# A nanobody interface with charged and hydrophobic surfaces

The site on this ABM domain-containing protein from Burkholderiales poses a problem of mixed chemistry. A helical stretch rich in charged side chains lies beside aromatic and aliphatic surface. A binder must cover nonpolar groups while leaving the charges either paired or in water.

Target sequence: MIRVIYRWRVDPERAEEFAAAWREVTRHIQQACPDARGSVLLKSQLDAHVYLAVARWDSIDAWRDSREAEDLVPAPLVERMRAAAGGPASYEIFDELPDWAPH

Starting nanobody: QVQLVESGGGLVQAGGSLRLSCAASGYIEDIVRMGWFRQAPGKEREGVAAMTVYSGKTLYADSVKGRFTISRDKGKNTVYLQMDSLKPEDTATYYCAARLDFIISPGGYQWGQGTQVTVSS

Computed backbone of the complex, before any changes:
Amino acid sequence: MIRVIYRWRVDPERAEEFAAAWREVTRHIQQACPDARGSVLLKSQLDAHVYLAVARWDSIDAWRDSREAEDLVPAPLVERMRAAAGGPASYEIFDELPDWAPH
Amino acid sequence: QVQLVESGGGLVQAGGSLRLSCAASGYIEDIVRMGWFRQAPGKEREGVAAMTVYSGKTLYADSVKGRFTISRDKGKNTVYLQMDSLKPEDTATYYCAARLDFIISPGGYQWGQGTQVTVSS
């Protein structure tokens, strides 16, 4: 299991548009990629511009294959999300360490 | 920003060979696929060969299978197209292309300026 953490700086006036577009992008990925295990979008409590998406994947290879795939998400939807974000995301990839905490 | 610089084009007789090179520079970490397209006069641009960055999978147009080979220099951000058994119908402008990650850098294809390949009969 891995986590991919995406970080955007989003204009707060466009945040609802960004979040709606991100949700639709995530839905297409979930439908097309059986090894995608969901994502959550987080808004920073300390900086109103900062949003994180935390995606879970079975492996780094599964995630990499999805990035290389053709037409995984409709181009107009991706453009809507990018326009609302106002810039590119940064990201980092982590191995999920063992966790016994209740959930 | 990614810049792509092609080299290696030229004039060659049918049955000959050429090797094209494409060097990528700039913010190359967003590239997920590199490859070659070509466009002959009066025709649409068509895919020729592509290679995925992480998995190294290759894809070829049917018209070039067994004659063209895409490869990559792992220590440099350079892809190559070895073109063997060239035919007059291979005459075209050849473009290097890089496909960017659609989540991070949406809609982003980056193109080289192109290099001319002319195959005389």

All structures here are computed, and effects on binding are estimated from those models rather than measured. Numbering is sequential along each chain, not by an antibody scheme. Substitutions are always in the binder, and each round is compared with the parent, the best design so far.

## Around the charged helix

Round 1 changes Val32 to Leu in CDR1, Thr52 to Leu in CDR2 and Phe102 to His in CDR3. Predicted affinity falls sharply. In the parent, Val32 rests against target Arg67 and Glu68, Thr52 against Glu68, and Phe102 against Val73 and Val78. The leucines may crowd the helix, and histidine may be too polar for the valines, but the variant cannot be placed reliably.

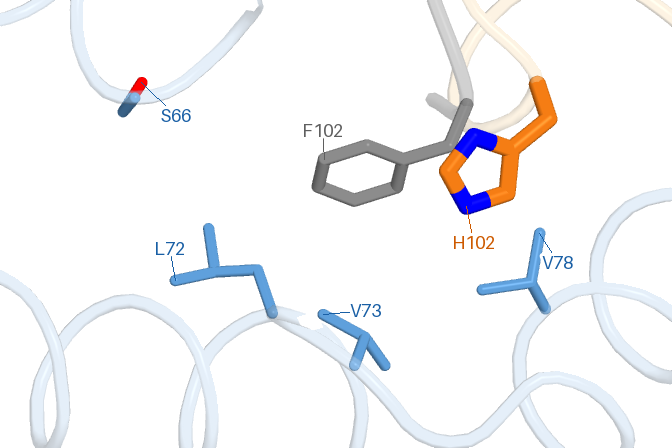
Phe102 to His near target Leu72, Val73 and Val78, with the old side chain gray, the new one orange and target residues blue. Here and below, any dashes link polar atoms that lie close in one sampled model; some don't hold up in repeat predictions, and the text doesn't count them.

Round 2 changes Arg33 to Lys in CDR1, Tyr54 to Phe in CDR2 and Gly107 to Trp in CDR3. Predicted affinity rises, and this becomes the parent. Lys33 keeps the salt bridge to target Glu70 but loses arginine's hydrogen bond to the Glu68 backbone. Phe54 retains tyrosine's contacts with target Arg64 and Glu68 and adds Arg67, while Trp107 only grazes target Arg82. Broader ring packing may help, although no substitution is tested alone.

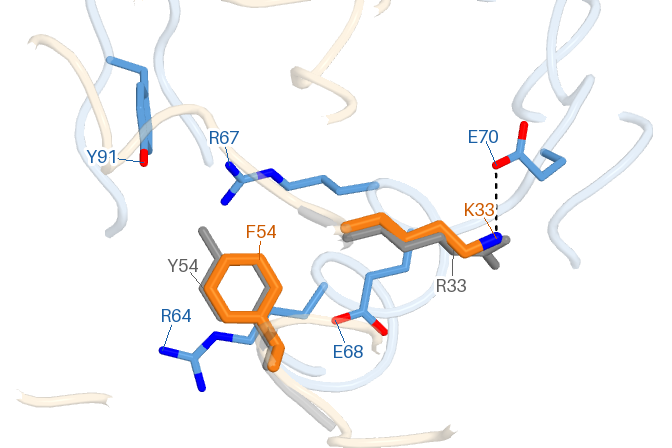
Tyr54 to Phe and Arg33 to Lys, with target Arg64, Arg67, Glu68 and Glu70.

## CDR3 and its neighbouring loops

Round 3 changes Ser55 to Asn in CDR2, with Ile104 to Val and Pro106 to Asn in CDR3. Predicted affinity drops steeply. The parent's Ser55 hydrogen-bonds to target Glu68, Ile104 lies against target Tyr6 and Tyr91, and Pro106 meets target Arg82 and Pro88. Losing proline could loosen the loop, but no dependable complex is available to check this.

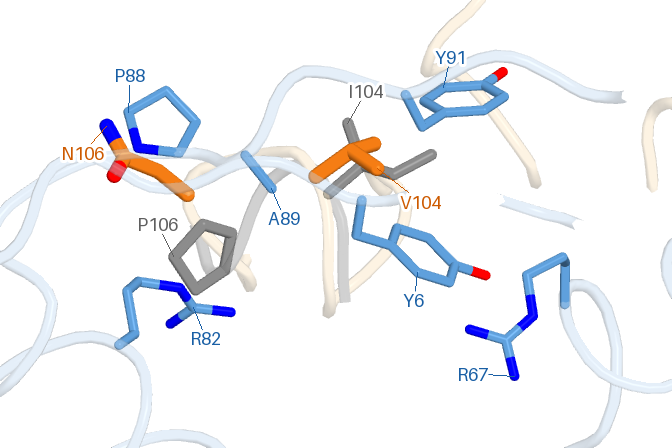
Ile104 to Val and Pro106 to Asn, with target Tyr6, Arg82, Pro88 and Tyr91.

Round 4 combines Val53 to Ile, Arg99 to Pro and Ile103 to Arg, and predicted affinity falls far. The variant's placement is uncertain. Proline cannot reproduce Arg99's hydrogen bonds to the target backbone or its salt bridge to Glu70. Arginine would also put a charge where Ile103 meets target Tyr6 and Trp22, probably a costly place to shed water.

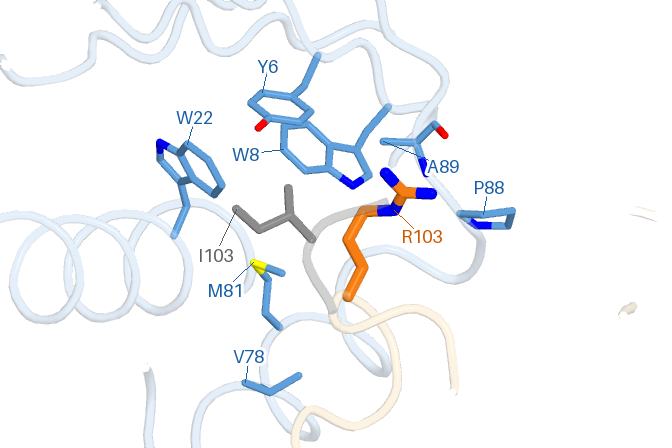
Ile103 to Arg laid onto the parent's pose, with target Tyr6, Trp8, Trp22 and Met81.

Round 5 changes Ser55 to Arg, Ile104 to Val and Trp107 to Val. Predicted affinity rises, so all three carry forward. Arg55 trades serine's side-chain hydrogen bond to target Glu68 for a salt bridge with Asp65, a plausible fit to this acidic patch. Val104 keeps isoleucine's aromatic neighbours and its main-chain hydrogen bond with target Ala89, and now packs against Ala89 too. The Val107 backbone bonds to target Arg82. Elsewhere, binder Glu29 and Thr52 gain hydrogen bonds to target Tyr91 and Glu68, respectively. Valine at 104 is therefore unlikely to explain round 3 by itself.

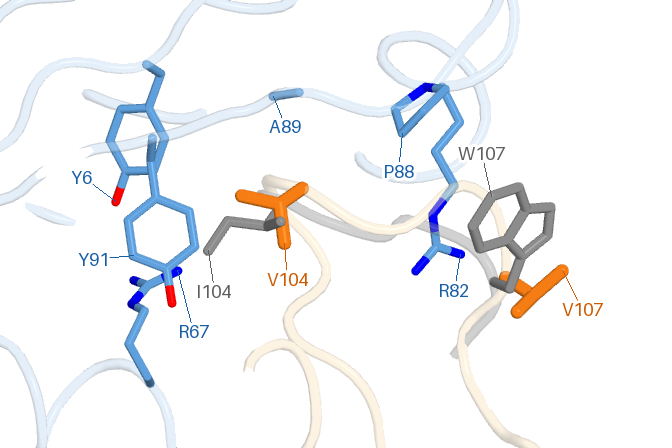
Ile104 to Val and Trp107 to Val, with target Tyr6, Arg82, Ala89 and Tyr91.

Round 6 brings Glu29 to Gln, Asp101 to Leu and Gly108 to Pro, with a large fall in predicted affinity. No convincing binding arrangement emerges. Leucine cannot replace Asp101's salt bridge to target Arg67, and proline may strain the loop where Gly108 brushes target Arg82. Glu29 bonds to target Tyr91 through its backbone, which glutamine could in principle also do.

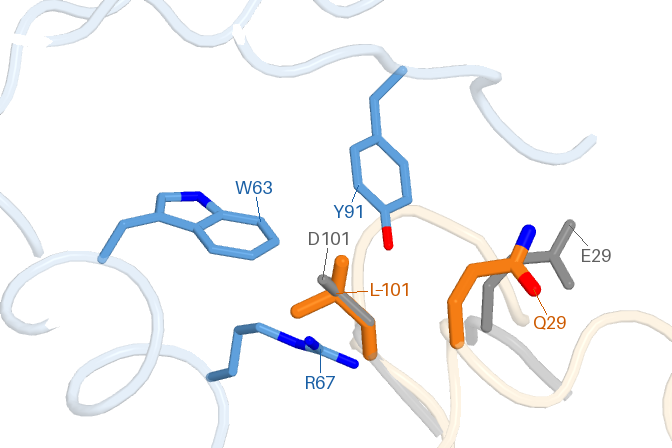
Asp101 to Leu and Glu29 to Gln, with target Trp63, Arg67 and Tyr91.

## The nonpolar surface under CDR3

Round 7 changes Asp101 to His, Phe102 to Val and Val104 to Tyr. Predicted affinity falls heavily. His101 touches target Arg67 without the salt bridge. Val102 scarcely reaches target Val78, whereas phenylalanine spans Val25, Val73 and Val78. Tyr104 finds target Trp8 and Met81, but the main-chain bond to Ala89 disappears, the binder shifts, and its Ile103 leaves target Tyr6 and Trp8. New contacts need not repay the loss of old ones.

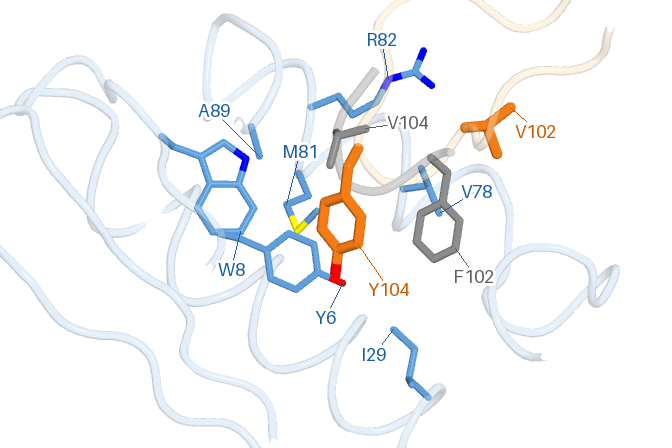
Val104 to Tyr and Phe102 to Val, with target Tyr6, Trp8, Val78 and Met81.

In round 8, Phe102 to His and Ile103 to Val send predicted affinity far down. The resulting model is too uncertain to read. Histidine adds polarity facing the target's valines, while valine shortens a side chain that reaches target Tyr6, Trp8, Trp22 and Arg67. Either could weaken hydrophobic packing.

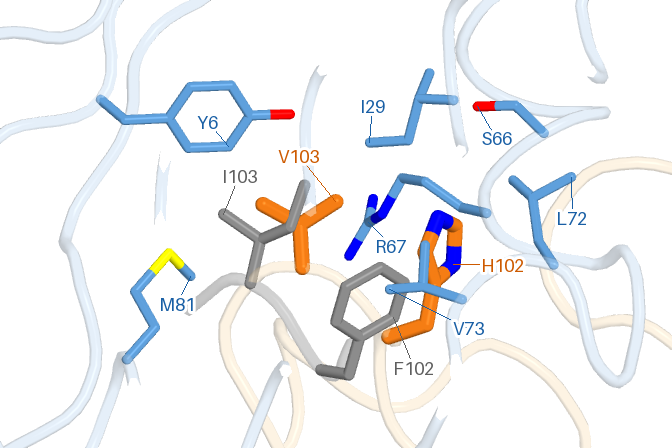
Ile103 to Val and Phe102 to His, with target Tyr6, Arg67, Val73 and Met81.

Round 9 pairs Ile103 to Leu with Val107 to Gly, and predicted affinity falls sharply. Leu103 keeps target Tyr6 and Arg67 but misses Trp8 and Trp22, suggesting that branching matters even at equal size. However, Gly107 also loses the bond to target Arg82, and binder Val104 stops packing against target Tyr6 and Ala89, so the cause may be shared.

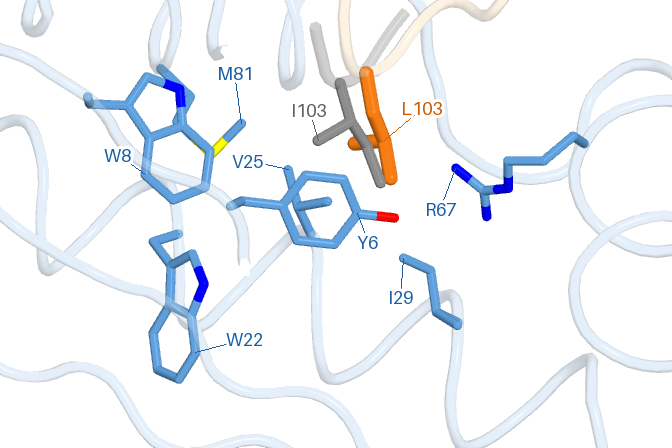
Ile103 to Leu, with target Tyr6, Trp8, Trp22 and Arg67.

## CDR1 and CDR2 along the helix and strand

Round 10 changes Thr52 to Asp and Phe54 to Tyr. The fall in predicted affinity is large, and no trustworthy pose results. Thr52 hydrogen-bonds to target Glu68, so aspartate would bring like charges together. That seems the likelier cause, since the starting design accommodates Tyr54 against target Arg64 and Glu68.

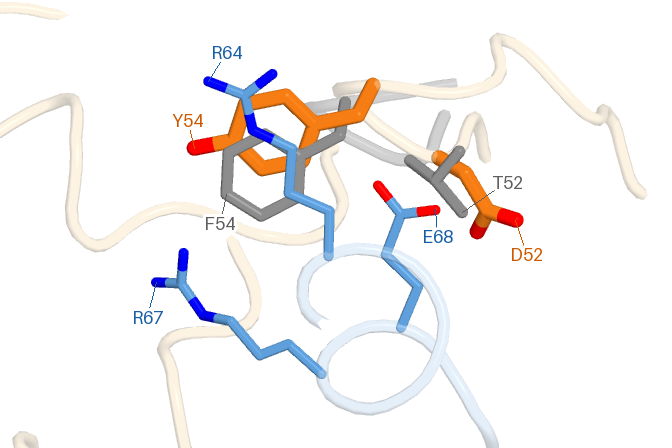
Phe54 to Tyr and Thr52 to Asp, with target Arg64, Arg67 and Glu68.

Round 11 combines Asp30 to Tyr, Arg99 to Leu and Ile103 to Val. Predicted affinity drops a long way, leaving the new contacts unresolved. Tyrosine adds bulk where Asp30 skims target Tyr91, and leucine cannot pair with target Glu70 as Arg99 does. The shorter side chain at 103 recurs from round 8, making it a suspect without isolating it.

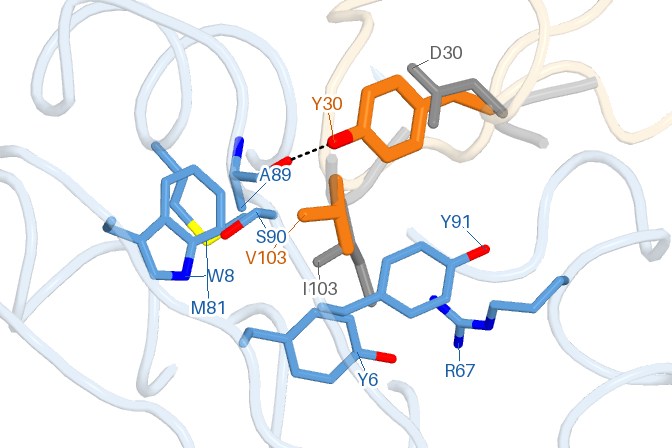
Ile103 to Val and Asp30 to Tyr, with target Tyr6, Trp8, Arg67 and Tyr91.

Round 12 changes Glu29 to Phe and Arg99 to Met. Predicted affinity rises, giving a new parent. Phe29 keeps the backbone bond to target Tyr91, adds one to Arg67, and settles against Trp63, Tyr91 and Ile93. Binder Asp30 gains a hydrogen bond to target Tyr91, and Phe54 exchanges packing on target Glu68 for Asp61 and Asp65. Met99 makes no lasting contact, and neither it nor binder Lys33 now pairs with target Glu70. The added aromatic packing plausibly outweighs those lost salt bridges.

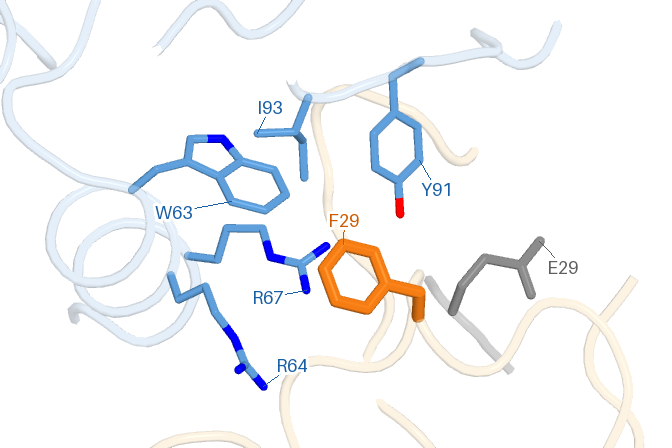
Glu29 to Phe, with target Trp63, Arg67, Tyr91 and Ile93.

With Phe54 to Thr, Arg55 to His and Pro106 to Trp in round 13, predicted affinity falls steeply. The binder finds no well-defined position. Threonine offers less surface to the helix, mostly neutral histidine is a weaker partner for target Asp65, and tryptophan may not fit where proline meets target Pro88.

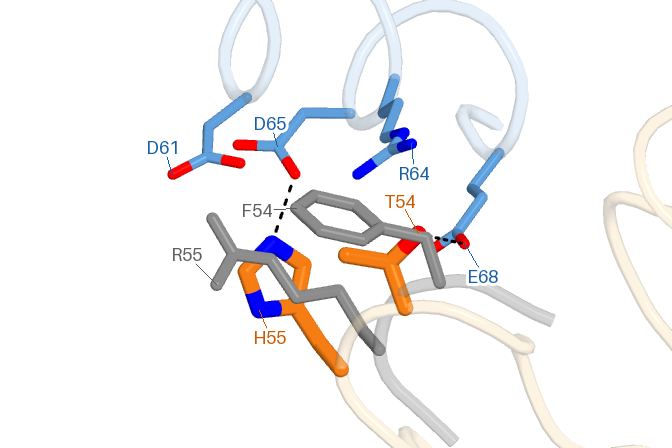
Phe54 to Thr and Arg55 to His, with target Asp61, Arg64, Asp65 and Glu68.

## Ring contacts across the three loops

Round 14 changes Asp30 to Thr, Phe102 to Ile and Ser105 to Asp, and predicted affinity falls greatly. Thr30 loses the hydrogen bond to target Tyr91, and Asp105 touches target Pro88 in place of serine's backbone bond to Arg82. Ile102 retains only Val78 from the target patch of Val25, Val73, Val78 and Met81, while neighbouring Ile103 loses target Trp8 and Trp22. Position 102 seems to need reach as well as hydrophobicity.

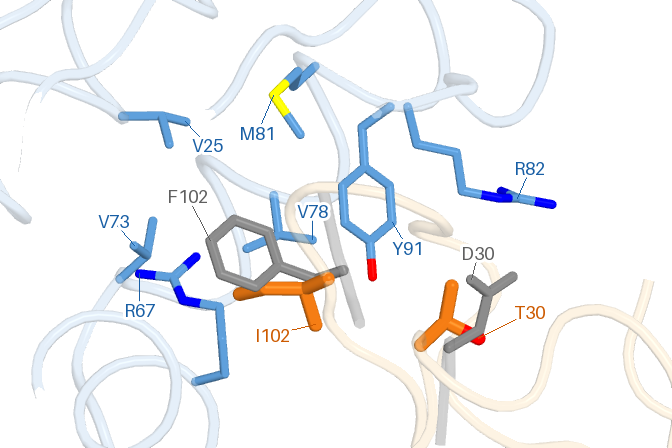
Phe102 to Ile and Asp30 to Thr, with target Val25, Val73, Val78, Met81 and Tyr91.

Round 15 pairs Phe54 to Leu with Val104 to Thr. Predicted affinity sinks far below the parent's, and the complex cannot be modelled with confidence. Leucine lacks the flat face that lies along target Asp61, Arg64 and Asp65. Threonine resembles valine in shape but brings a hydroxyl toward target Tyr6, Ala89 and Tyr91. Either mismatch could be responsible.

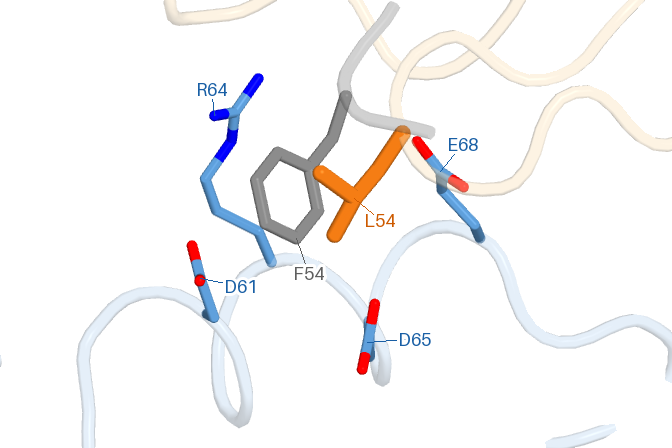
Phe54 to Leu, with target Asp61, Arg64, Asp65 and Glu68.

Round 16 changes Phe29 to Glu, Phe54 to Gly and Pro106 to Gly. Predicted affinity falls sharply. Glu29 merely brushes target Arg67 and Tyr91, Gly54 keeps only its backbone bond to target Glu68, and Gly106 loses target Pro88. Binder Lys33 regains its salt bridge to target Glu70, which apparently cannot compensate for lost packing and probably looser loops.

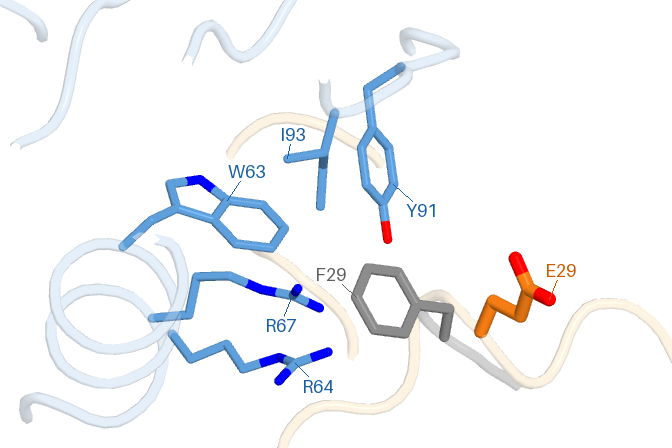
Phe29 to Glu, with target Trp63, Arg67, Tyr91 and Ile93.

## What this target wants from a binder

The best design comes from round 12, with predicted affinity far above the start. It carries Glu29 to Phe, Arg33 to Lys, Tyr54 to Phe, Ser55 to Arg, Arg99 to Met, Ile104 to Val and Gly107 to Val.

Final sequence: QVQLVESGGGLVQAGGSLRLSCAASGYIFDIVKMGWFRQAPGKEREGVAAMTVFRGKTLYADSVKGRFTISRDKGKNTVYLQMDSLKPEDTATYYCAAMLDFIVSPVGYQWGQGTQVTVSS

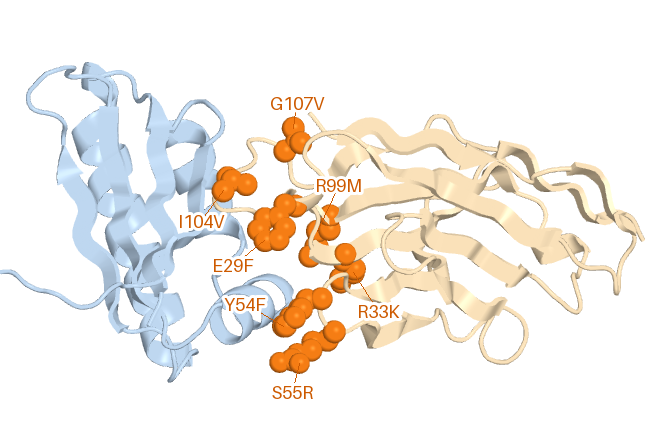
The whole final complex, with the target pale blue, the binder pale orange and side chains that differ from the start as orange spheres.

Because substitutions come in groups, preferences at single positions remain inferences. In CDR3, the predictions favor closely fitted hydrophobic side chains: Phe102 across the target's valines and Met81, Ile103 against target Tyr6, Trp8 and Trp22, and a compact Val104 whose backbone pairs with target Ala89. Beside them, acidic Asp101 complements target Arg67, and rigid Pro106 meets target Pro88.

In the other loops, they favor aromatic rings at binder position 29, against target Trp63, Tyr91 and Ile93, and at 54, along the helix. Target Glu68 is served by neutral Thr52 and the CDR2 backbone, and target Asp65 by positive Arg55. Salt bridges to target Glu70 appear dispensable. The models argue against an acid at binder position 52, added polarity at 102 to 104, smaller side chains at 54, 102 or 103, and loss of the proline at 106.